Designing a nanobody against a RES family NAD+ phosphorylase

Target, a RES family NAD+ phosphorylase: MRLWRLTRAPFAAAAFDGTGAARGGARWNSRGVHVAYGSSSRALAILEVLVHVTRENAPGDYVFIEAEVPDDAIDRLDAAQLPAGWRTEPPPPSLRAVGDEWVRTNRSLALRVPSAVVPEECNVLVNPRHARFAELRIQGSPQPMILDPRLLERIG

Starting nanobody (each chain is numbered sequentially): QVQLQESGGGLVMTGGSLRLSCAVSGRTFILSTVAWFRQAPGKEREFVSGMNWIEETTYSADSVKDRFTISRDKTKNTVYLQMNSLKPEDTAVYYCAAKLLKNPDDEYDEKTYNYWGQGTQVTVSS

This is the structural model for those sequences.
């Protein structure tokens, strides 16, 4: 399965080490738990960044990192398996517990989860401490991406 | 997608102790609760004690709350039921059960539990 991670250029070499998510926690992991977040498409990766940035704080140095994970290294969590309200902001604590348990049990290299932004599409979590982590293959070089300024404007 | 395997049952004298184990394997990240139920001969299955996966809070039936303790060993993926001060009325088949995240928060209702072990017999003799 192919996935894309949108990150800043200085962090491209360590895009999948999970350090950023471990620092503050995220939708699917508690602070201190290492998880790398990718998306099933470039467009979804952009949308996932846009919900957290503004024109004033958006960096100008984004790059796409494309990777591939073997299909047999991916477990799956469908929206139908999640409690009501799983898309809320802030996320319910049960989502962090799901990711934390998945990491703790070392269940799979990757976990395909529904996107809270576009629930018919998926994000792909990667456990960088999984024994099969070496099977994650970076495809090509980081590709520069500049957010179109119109994406950062409010629609009024 | 989750498997539960009980062990530790057996024969014990009144006033004795046993520790039951439930090995929990498979896709445990979809679970919200693991609990123990029991069924005595000719009786309905009843809730004994349960543990919420997320908050690690515990719940016990009033009849056992002073004598039974549920606990978890994350390194072994095992849930324990420590049973102390056992009485003849504790004689039953004990079942480990697990509840999905999406299911209602009624910890006492066996109908909300999706996965069940095969059970382990506990016999308390006078």
């Amino acid at each position: 399965m192919r996935l894309w991670r949108l990150t800043r250029a200085p962090f491209a070499a360590a895009a999948f080490d999970g350090t950023g998510a471990a620092r503050g926690g995220a939708r699917w992991n508690s602070r201190g738990v290492h998880v790398a977040y990718g998306s099933s498409s470039r467009a979804l990766a952009i949308l996932e960044v846009l919900v957290h940035v503004t024109r004033e704080n958006a960096p100008g140095d984004y790059v796409f990192i494309e990777a591939e994970v073997p299909d047999d290294a991916i477990d799956r969590l469908d929206a139908a398996q999640l409690p009501a309200g799983w898309r809320t902001e802030p996320p319910p604590p049960s989502l962090r517990a799901v990711g934390d348990e998945w990491v703790r049990t070392n269940r799979s290299l990757a976990l395909r989860v529904p996107s809270a932004v576009v629930p018919e599409e998926c994000n792909v979590l990667v456990n960088p401490r999984h024994a099969r982590f070496a099977e994650l293959r970076i495809q090509g070089s980081p590709q520069p991406m500049i957010l179109d300024p119109r994406l950062l404007e409010r629609i009024g | 997608q989750v498997q539960l395997q009980e062990s530790g049952g057996g024969l014990v004298m009144t006033g004795g102790s046993l520790r039951l184990s439930c090995a929990v394997s498979g896709r445990t990240f979809i679970l919200s609760t693991v609990a123990w139920f029991r069924q005595a001969p000719g009786k309905e299955r009843e809730f004994v004690s349960g543990m919420n996966w997320i908050e690690e809070t515990t719940y016990s039936a009033d009849s056992v709350k002073d004598r039974f303790t549920i606990s978890r060993d994350k390194t072994k993926n095992t849930v324990y039921l420590q049973m102390n001060s056992l009485k003849p009325e504790d004689t039953a088949v004990y079942y480990c059960a697990a509840k999905l995240l999406k299911n209602p928060d009624d910890e006492y209702d066996e109908k909300t539990y999706n996965y069940w072990g095969q059970g382990t017999q506990v016999t308390v003799s006078s």

All structures and binding changes here are computed predictions, not measurements.

Mutant 1. With leucine in place of Phe29 (CDR1) and threonine in place of Ile54 (CDR2), the binder is predicted to bind about as strongly as the starting design, our baseline. Phe29 packs against target Asp75, Val98, Glu101, Trp102, Arg107 and Leu111, whereas leucine only grazes part of that patch. Ile54 rests on target Ser94 and Ala97, and threonine keeps only Ala97. Binder Thr28 also stops packing against target Glu101. These losses do not explain the even result, and the baseline stays.

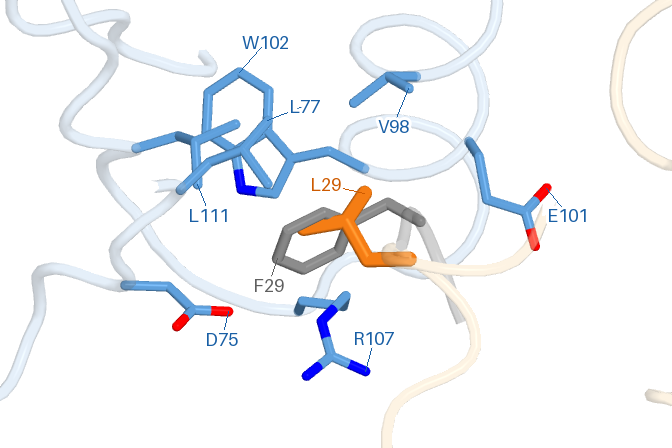
Leucine in place of Phe29 near target Val98, Trp102 and Arg107, with the old side chain gray, the new one orange and target residues blue. Throughout, dashed lines are the polar contacts of just the one model drawn; the text follows the consensus of the predictions, so the two can differ.

Mutant 2. With valine in place of Gly26 and leucine in place of Ile30, both in CDR1, predicted recognition is poorer than the baseline's. Gly26 only brushes target Arg107, as Ile30 does target Leu77 and Gln81. The mutant cannot be placed reliably on the target, and neither edit can be singled out. Both are dropped.

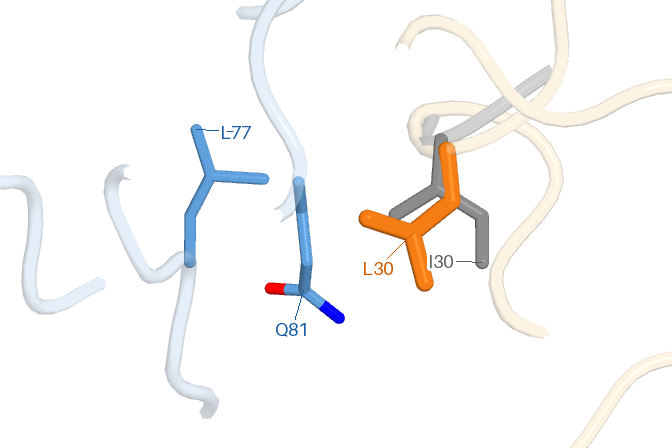
Leucine in place of Ile30, with target Leu77 and Gln81.

Mutant 3. With lysine in place of Arg27 in CDR1, predicted binding goes up. Lysine keeps arginine's salt bridge to target Asp75 and its hydrogen bond to the backbone of target Arg76, and adds packing against target Arg107. Its slimmer tip may fit better while supplying the same charge. This becomes the baseline.

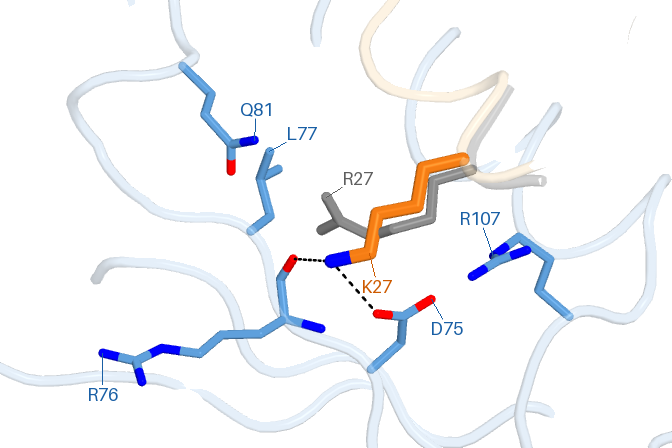
Lysine in place of Arg27, with target Asp75, Arg76 and Arg107.

Mutant 4. Valine in place of Lys27 is expected to make the interface much weaker, and no dependable binding position emerges. Short and uncharged, valine cannot reproduce the salt bridge to target Asp75, which probably helps to orient CDR1. Lysine stays.

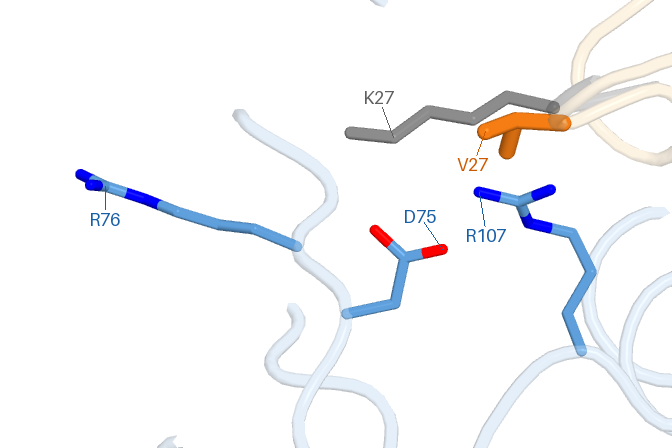
Valine in place of Lys27, laid onto the earlier design's pose, with target Asp75, Arg76 and Arg107.

Mutant 5. The predicted effect of serine in place of Gly26 is strongly unfavorable, leaving the binder's placement uncertain. Glycine's faint contact with target Arg107 hardly accounts for this. The loop may need backbone angles that glycine adopts most easily, so even a small side chain could be costly. Glycine stays.

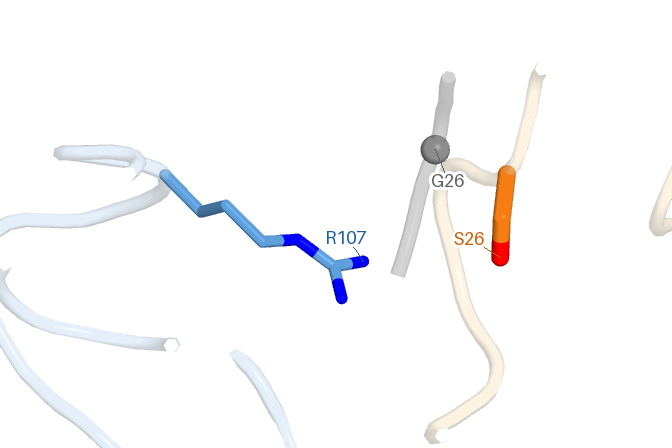
Serine in place of Gly26, with target Arg107.

Mutant 6. Leucine in place of Phe29, now alone, greatly weakens predicted affinity and gives no reliable complex. In this baseline the ring spans its earlier patch plus target Leu77, a breadth that leucine probably cannot cover. Yet mutant 1 tolerates leucine alongside binder Arg27 and Thr54, so the cost seems to depend on the surrounding sequence. The edit is dropped.

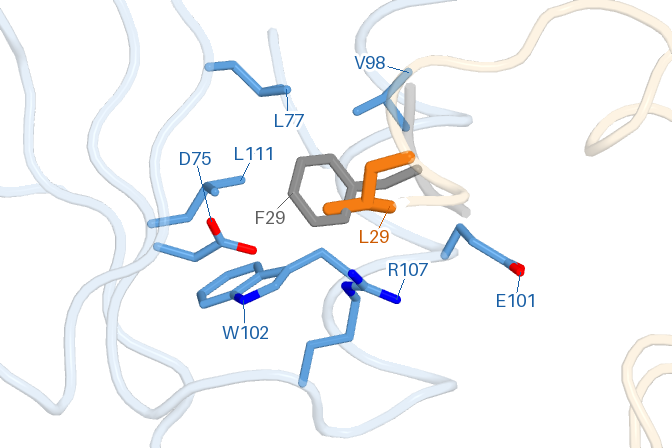
Leucine in place of Phe29, with target Leu77, Val98, Trp102 and Leu111.

Mutant 7. Bearing valine in place of Phe29 and proline in place of Lys102 (CDR3), the binder is predicted to bind far less strongly, with no settled position. Valine offers much less surface than the ring, while proline removes the long chain lying against target Gln81 and constrains the backbone. Either could be responsible, and neither is kept.

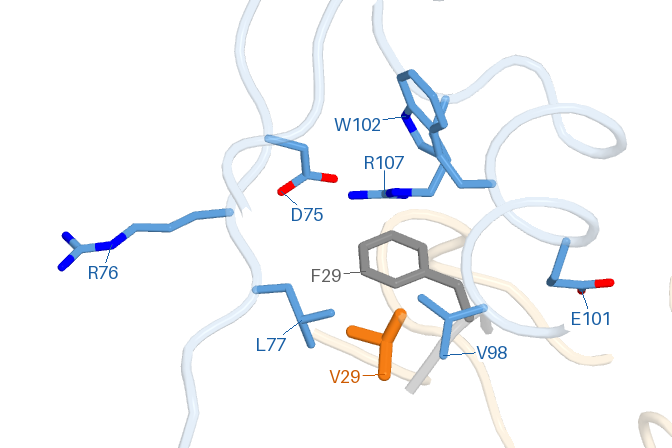
Valine in place of Phe29, laid onto the earlier design's pose, with target Leu77, Val98 and Trp102.

Mutant 8. With histidine in place of Lys27 and glutamine in place of Lys102, predicted recognition is far poorer, and the complex is uncertain. Histidine is mostly neutral, making it a doubtful partner for target Asp75. Glutamine shortens the side chain beside target Gln81 and removes another positive charge. The effects cannot be separated, and both lysines stay.

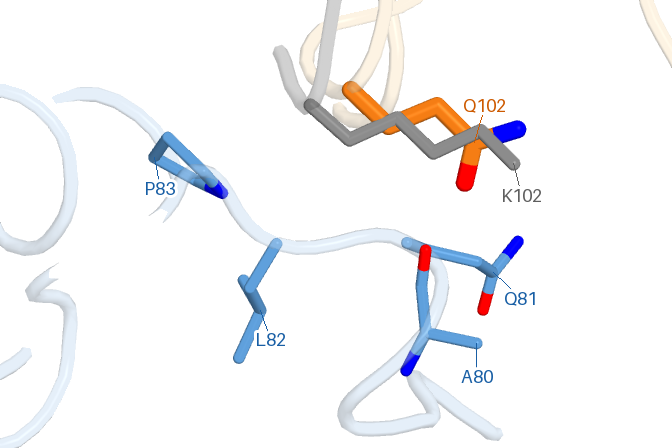
Glutamine in place of Lys102, with target Gln81, Leu82 and Pro83.

Mutant 9. With asparagine in place of Ile30, predicted binding drops sharply, and no trustworthy placement is found. Isoleucine makes only light contact with target Leu77 and Gln81, but a polar amide may be a poor neighbor for that leucine or may unsettle CDR1. The baseline stands.

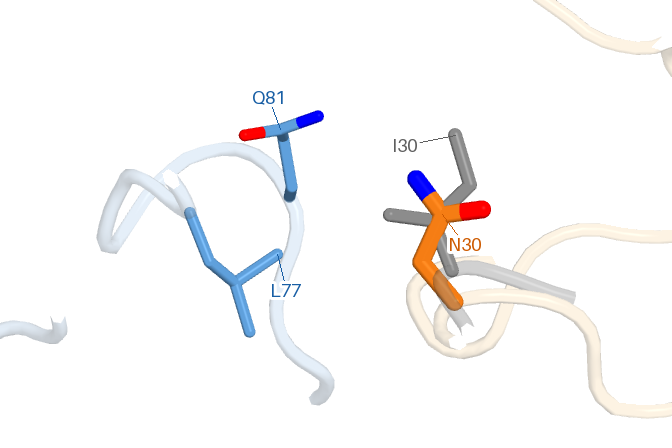
Asparagine in place of Ile30, with target Leu77 and Gln81.

Mutant 10. Lysine in place of Gly26 is expected to leave the interface much weaker, without a clear binding position. Repulsion from nearby target Arg107 is possible, but neutral serine fares similarly, so losing glycine's compactness or flexibility is the simpler inference. The edit is dropped.

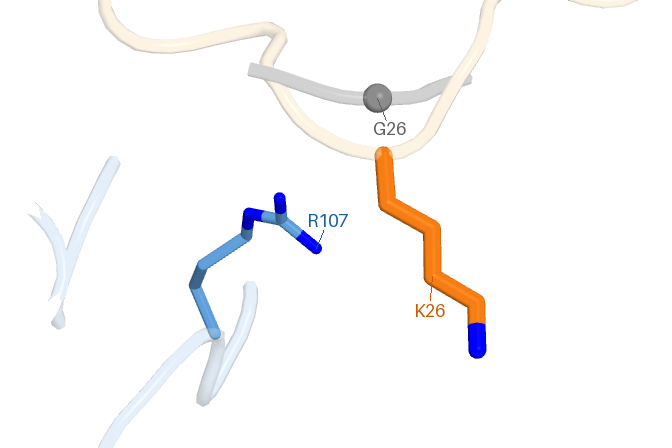
Lysine in place of Gly26, with target Arg107.

Mutant 11. The predicted effect of leucine in place of Trp53 (CDR2) and isoleucine in place of Leu101 (CDR3) is favorable. Trp53 packs against and hydrogen-bonds to target Glu101, whereas leucine makes no lasting contact. Leu101 skims target Gln81, Pro83, Ser94 and Val98, while isoleucine settles against Pro83. That firmer nonpolar contact may outweigh the loss, though neither edit is tested alone. Both enter the baseline.

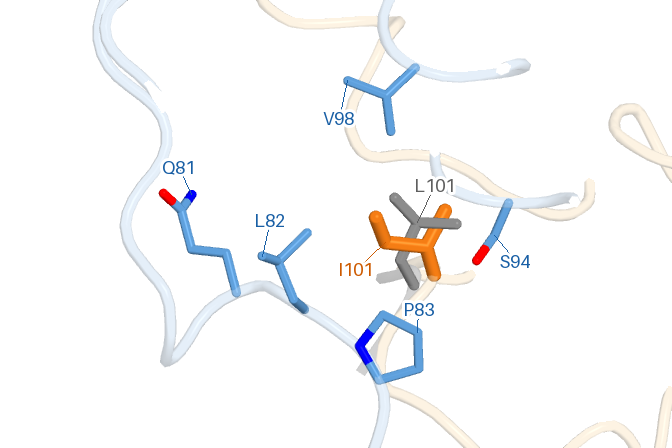
Isoleucine in place of Leu101, with target Gln81, Pro83, Ser94 and Val98.

Mutant 12. Arginine in place of Lys102 greatly weakens predicted affinity, and the binder cannot be confidently positioned. Lysine now packs against target Gln81 and Leu82. Arginine preserves the charge, so its broad, flat tip may be what this spot cannot accommodate. Lysine stays.

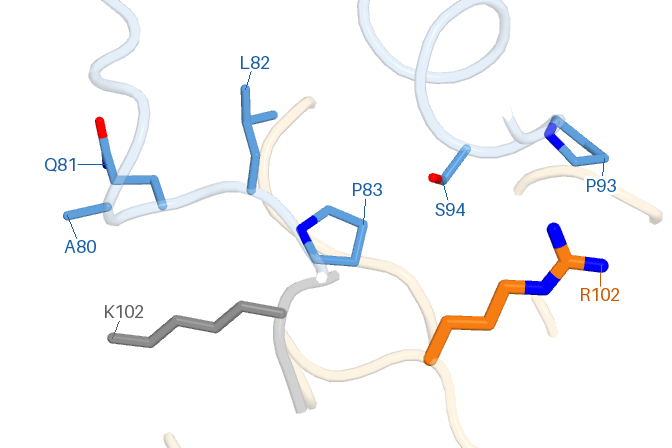
Arginine in place of Lys102, laid onto the earlier design's pose, with target Gln81, Leu82 and Pro83.

Mutant 13. Bearing tyrosine in place of Gly26 and phenylalanine in place of Lys27, the binder is predicted to bind far less strongly, with no dependable placement. In this baseline Gly26 makes a backbone hydrogen bond with target Arg107, and Lys27 pairs with target Asp75. Two rings remove that charge pairing and may crowd the loop. Their separate costs are unknown, and both are dropped.

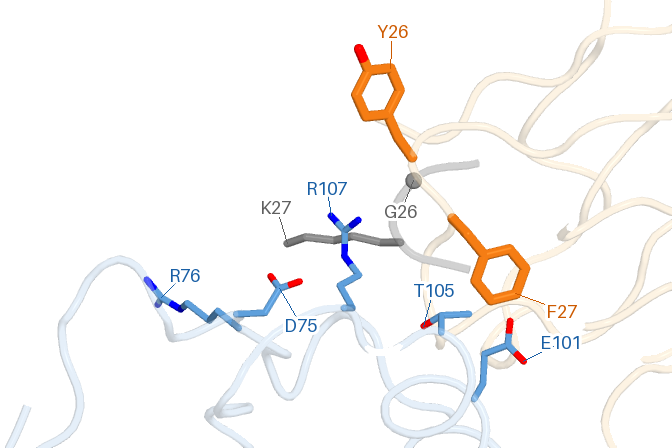
Tyrosine in place of Gly26 and phenylalanine in place of Lys27, laid onto the earlier design's pose, with target Asp75 and Arg107.

Mutant 14. With serine in place of Gly26, this time on the current baseline, predicted recognition is far poorer and the complex uncertain. Serine could in principle keep the backbone hydrogen bond to target Arg107, so the result again suggests a need for glycine's shape. The baseline is unchanged.

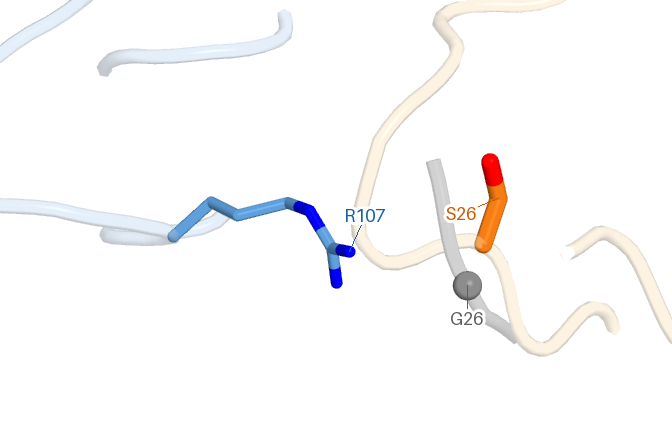
Serine in place of Gly26, with target Arg107.

Mutant 15. With phenylalanine in place of Ile54, predicted binding goes down. Isoleucine packs against target Pro93, Ser94 and Ala97, but the ring keeps only Ala97. Binder Lys27 regains its hydrogen bond to the backbone of target Arg76, apparently without making up the loss. A larger hydrophobic group need not fit better, and isoleucine stays.

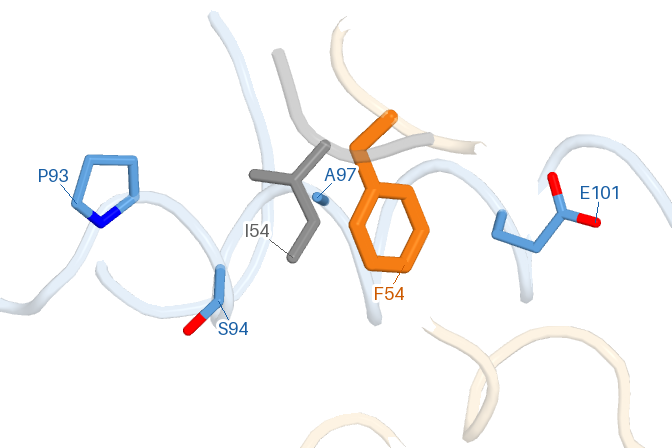
Phenylalanine in place of Ile54, with target Pro93, Ser94 and Ala97.

Mutant 16. With isoleucine in place of Thr28 (CDR1) and arginine in place of Ile54, the interface is expected to become much weaker, and no reliable complex emerges. Thr28 packs against and hydrogen-bonds to target Glu101, and isoleucine lacks its hydroxyl. Arginine brings a long, charged chain to the compact patch at target Pro93, Ser94 and Ala97. Either could hurt, and neither is kept.

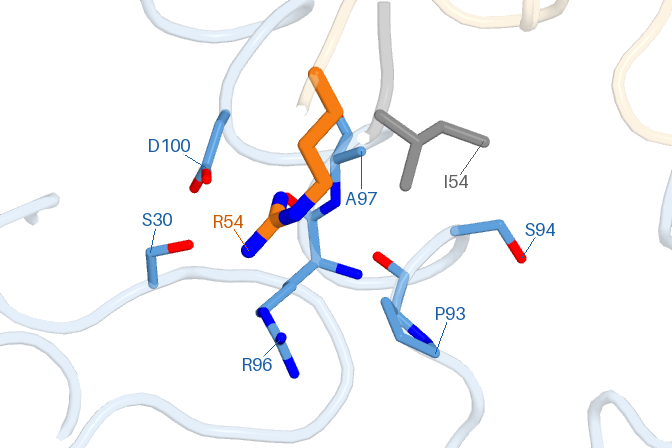
Arginine in place of Ile54, laid onto the earlier design's pose, with target Pro93, Ser94 and Ala97.

Mutant 17. The predicted effect of leucine in place of Ile30 is favorable. Where isoleucine only grazes target Leu77 and Gln81, leucine packs against both, perhaps because it branches farther from the backbone. In hindsight this casts suspicion on Val26 in mutant 2, although the baselines differ. Leu30 joins the baseline.

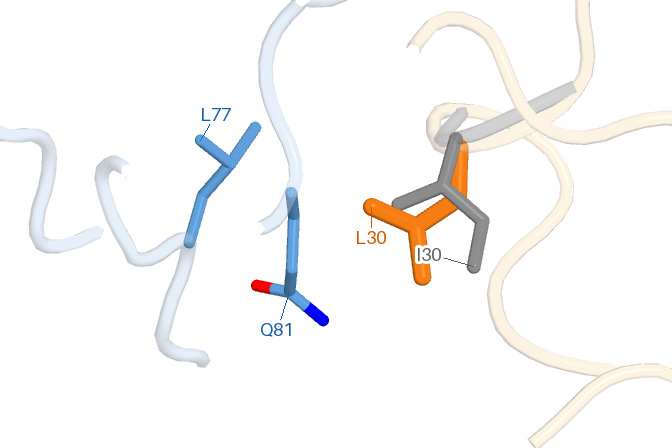
Leucine in place of Ile30, with target Leu77 and Gln81.

Mutant 18. Valine in place of Phe29 together with glutamine in place of Ile54 greatly weakens predicted affinity, leaving the placement unresolved. Valine is probably too small for the patch around target Val98, Trp102 and Leu111, and glutamine puts a polar group where isoleucine meets target Pro93 and Ala97. The blame cannot be divided, and both are dropped.

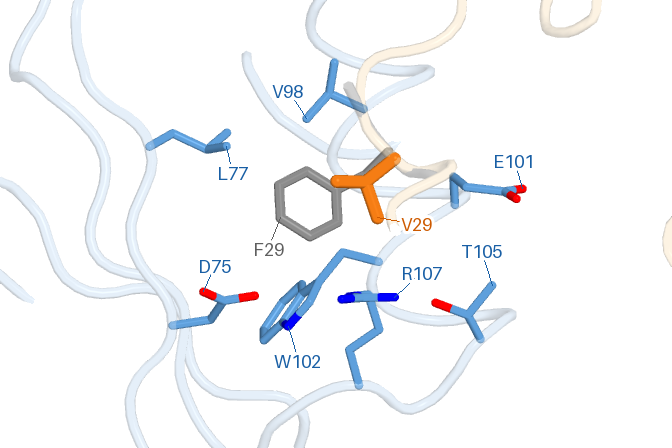
Valine in place of Phe29, with target Leu77, Val98 and Trp102.

The best design is mutant 17, carrying Lys27, Leu30, Leu53 and Ile101. Its interface is modelled with confidence, and it is predicted to bind far better than the starting design.

Final sequence: QVQLQESGGGLVMTGGSLRLSCAVSGKTFLLSTVAWFRQAPGKEREFVSGMNLIEETTYSADSVKDRFTISRDKTKNTVYLQMNSLKPEDTAVYYCAAKLIKNPDDEYDEKTYNYWGQGTQVTVSS

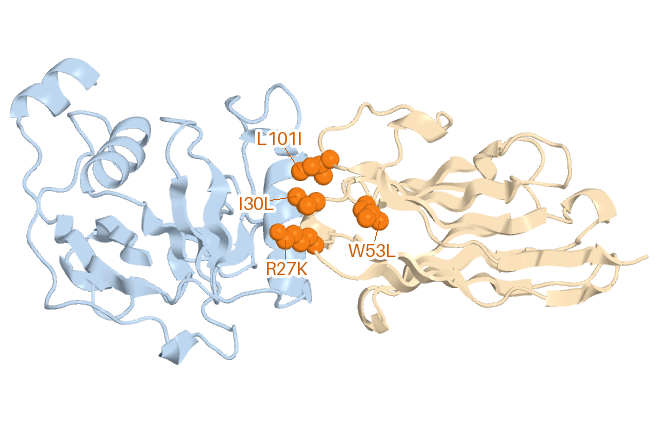
The final complex, with the target pale blue, the binder pale orange and side chains that differ from the start as orange spheres.

For this target, the predictions favor an interface centered on CDR1. Binder Phe29 supplies a broad ring against target Leu77, Val98, Glu101, Trp102, Arg107 and Leu111. Beside it, Thr28 offers a hydroxyl to target Glu101, and Leu30 packs against target Leu77 and Gln81. Glycine is preferred at binder position 26 and lysine at 27, although the salt bridge to target Asp75 is not among the final model's main contacts.

Elsewhere, the predictions favor closely fitting side chains: binder Ile54 on target Pro93, Ser94 and Ala97, Ile101 (introduced with Leu53) on target Pro83, and Lys102 along target Gln81 and Leu82. The framework also takes part, though it is never edited: binder Arg72 forms a salt bridge with target Glu101 despite lying near the like-charged Arg104, to which binder Lys74 and Asn77 make hydrogen bonds.

On the binder, the predictions argue against adding a side chain at 26, losing the charge at 27, a polar residue at 30, an aromatic ring at 54 and arginine at 102. Shrinking Phe29 is also disfavored, having been tolerated only once, in a paired edit of the starting design.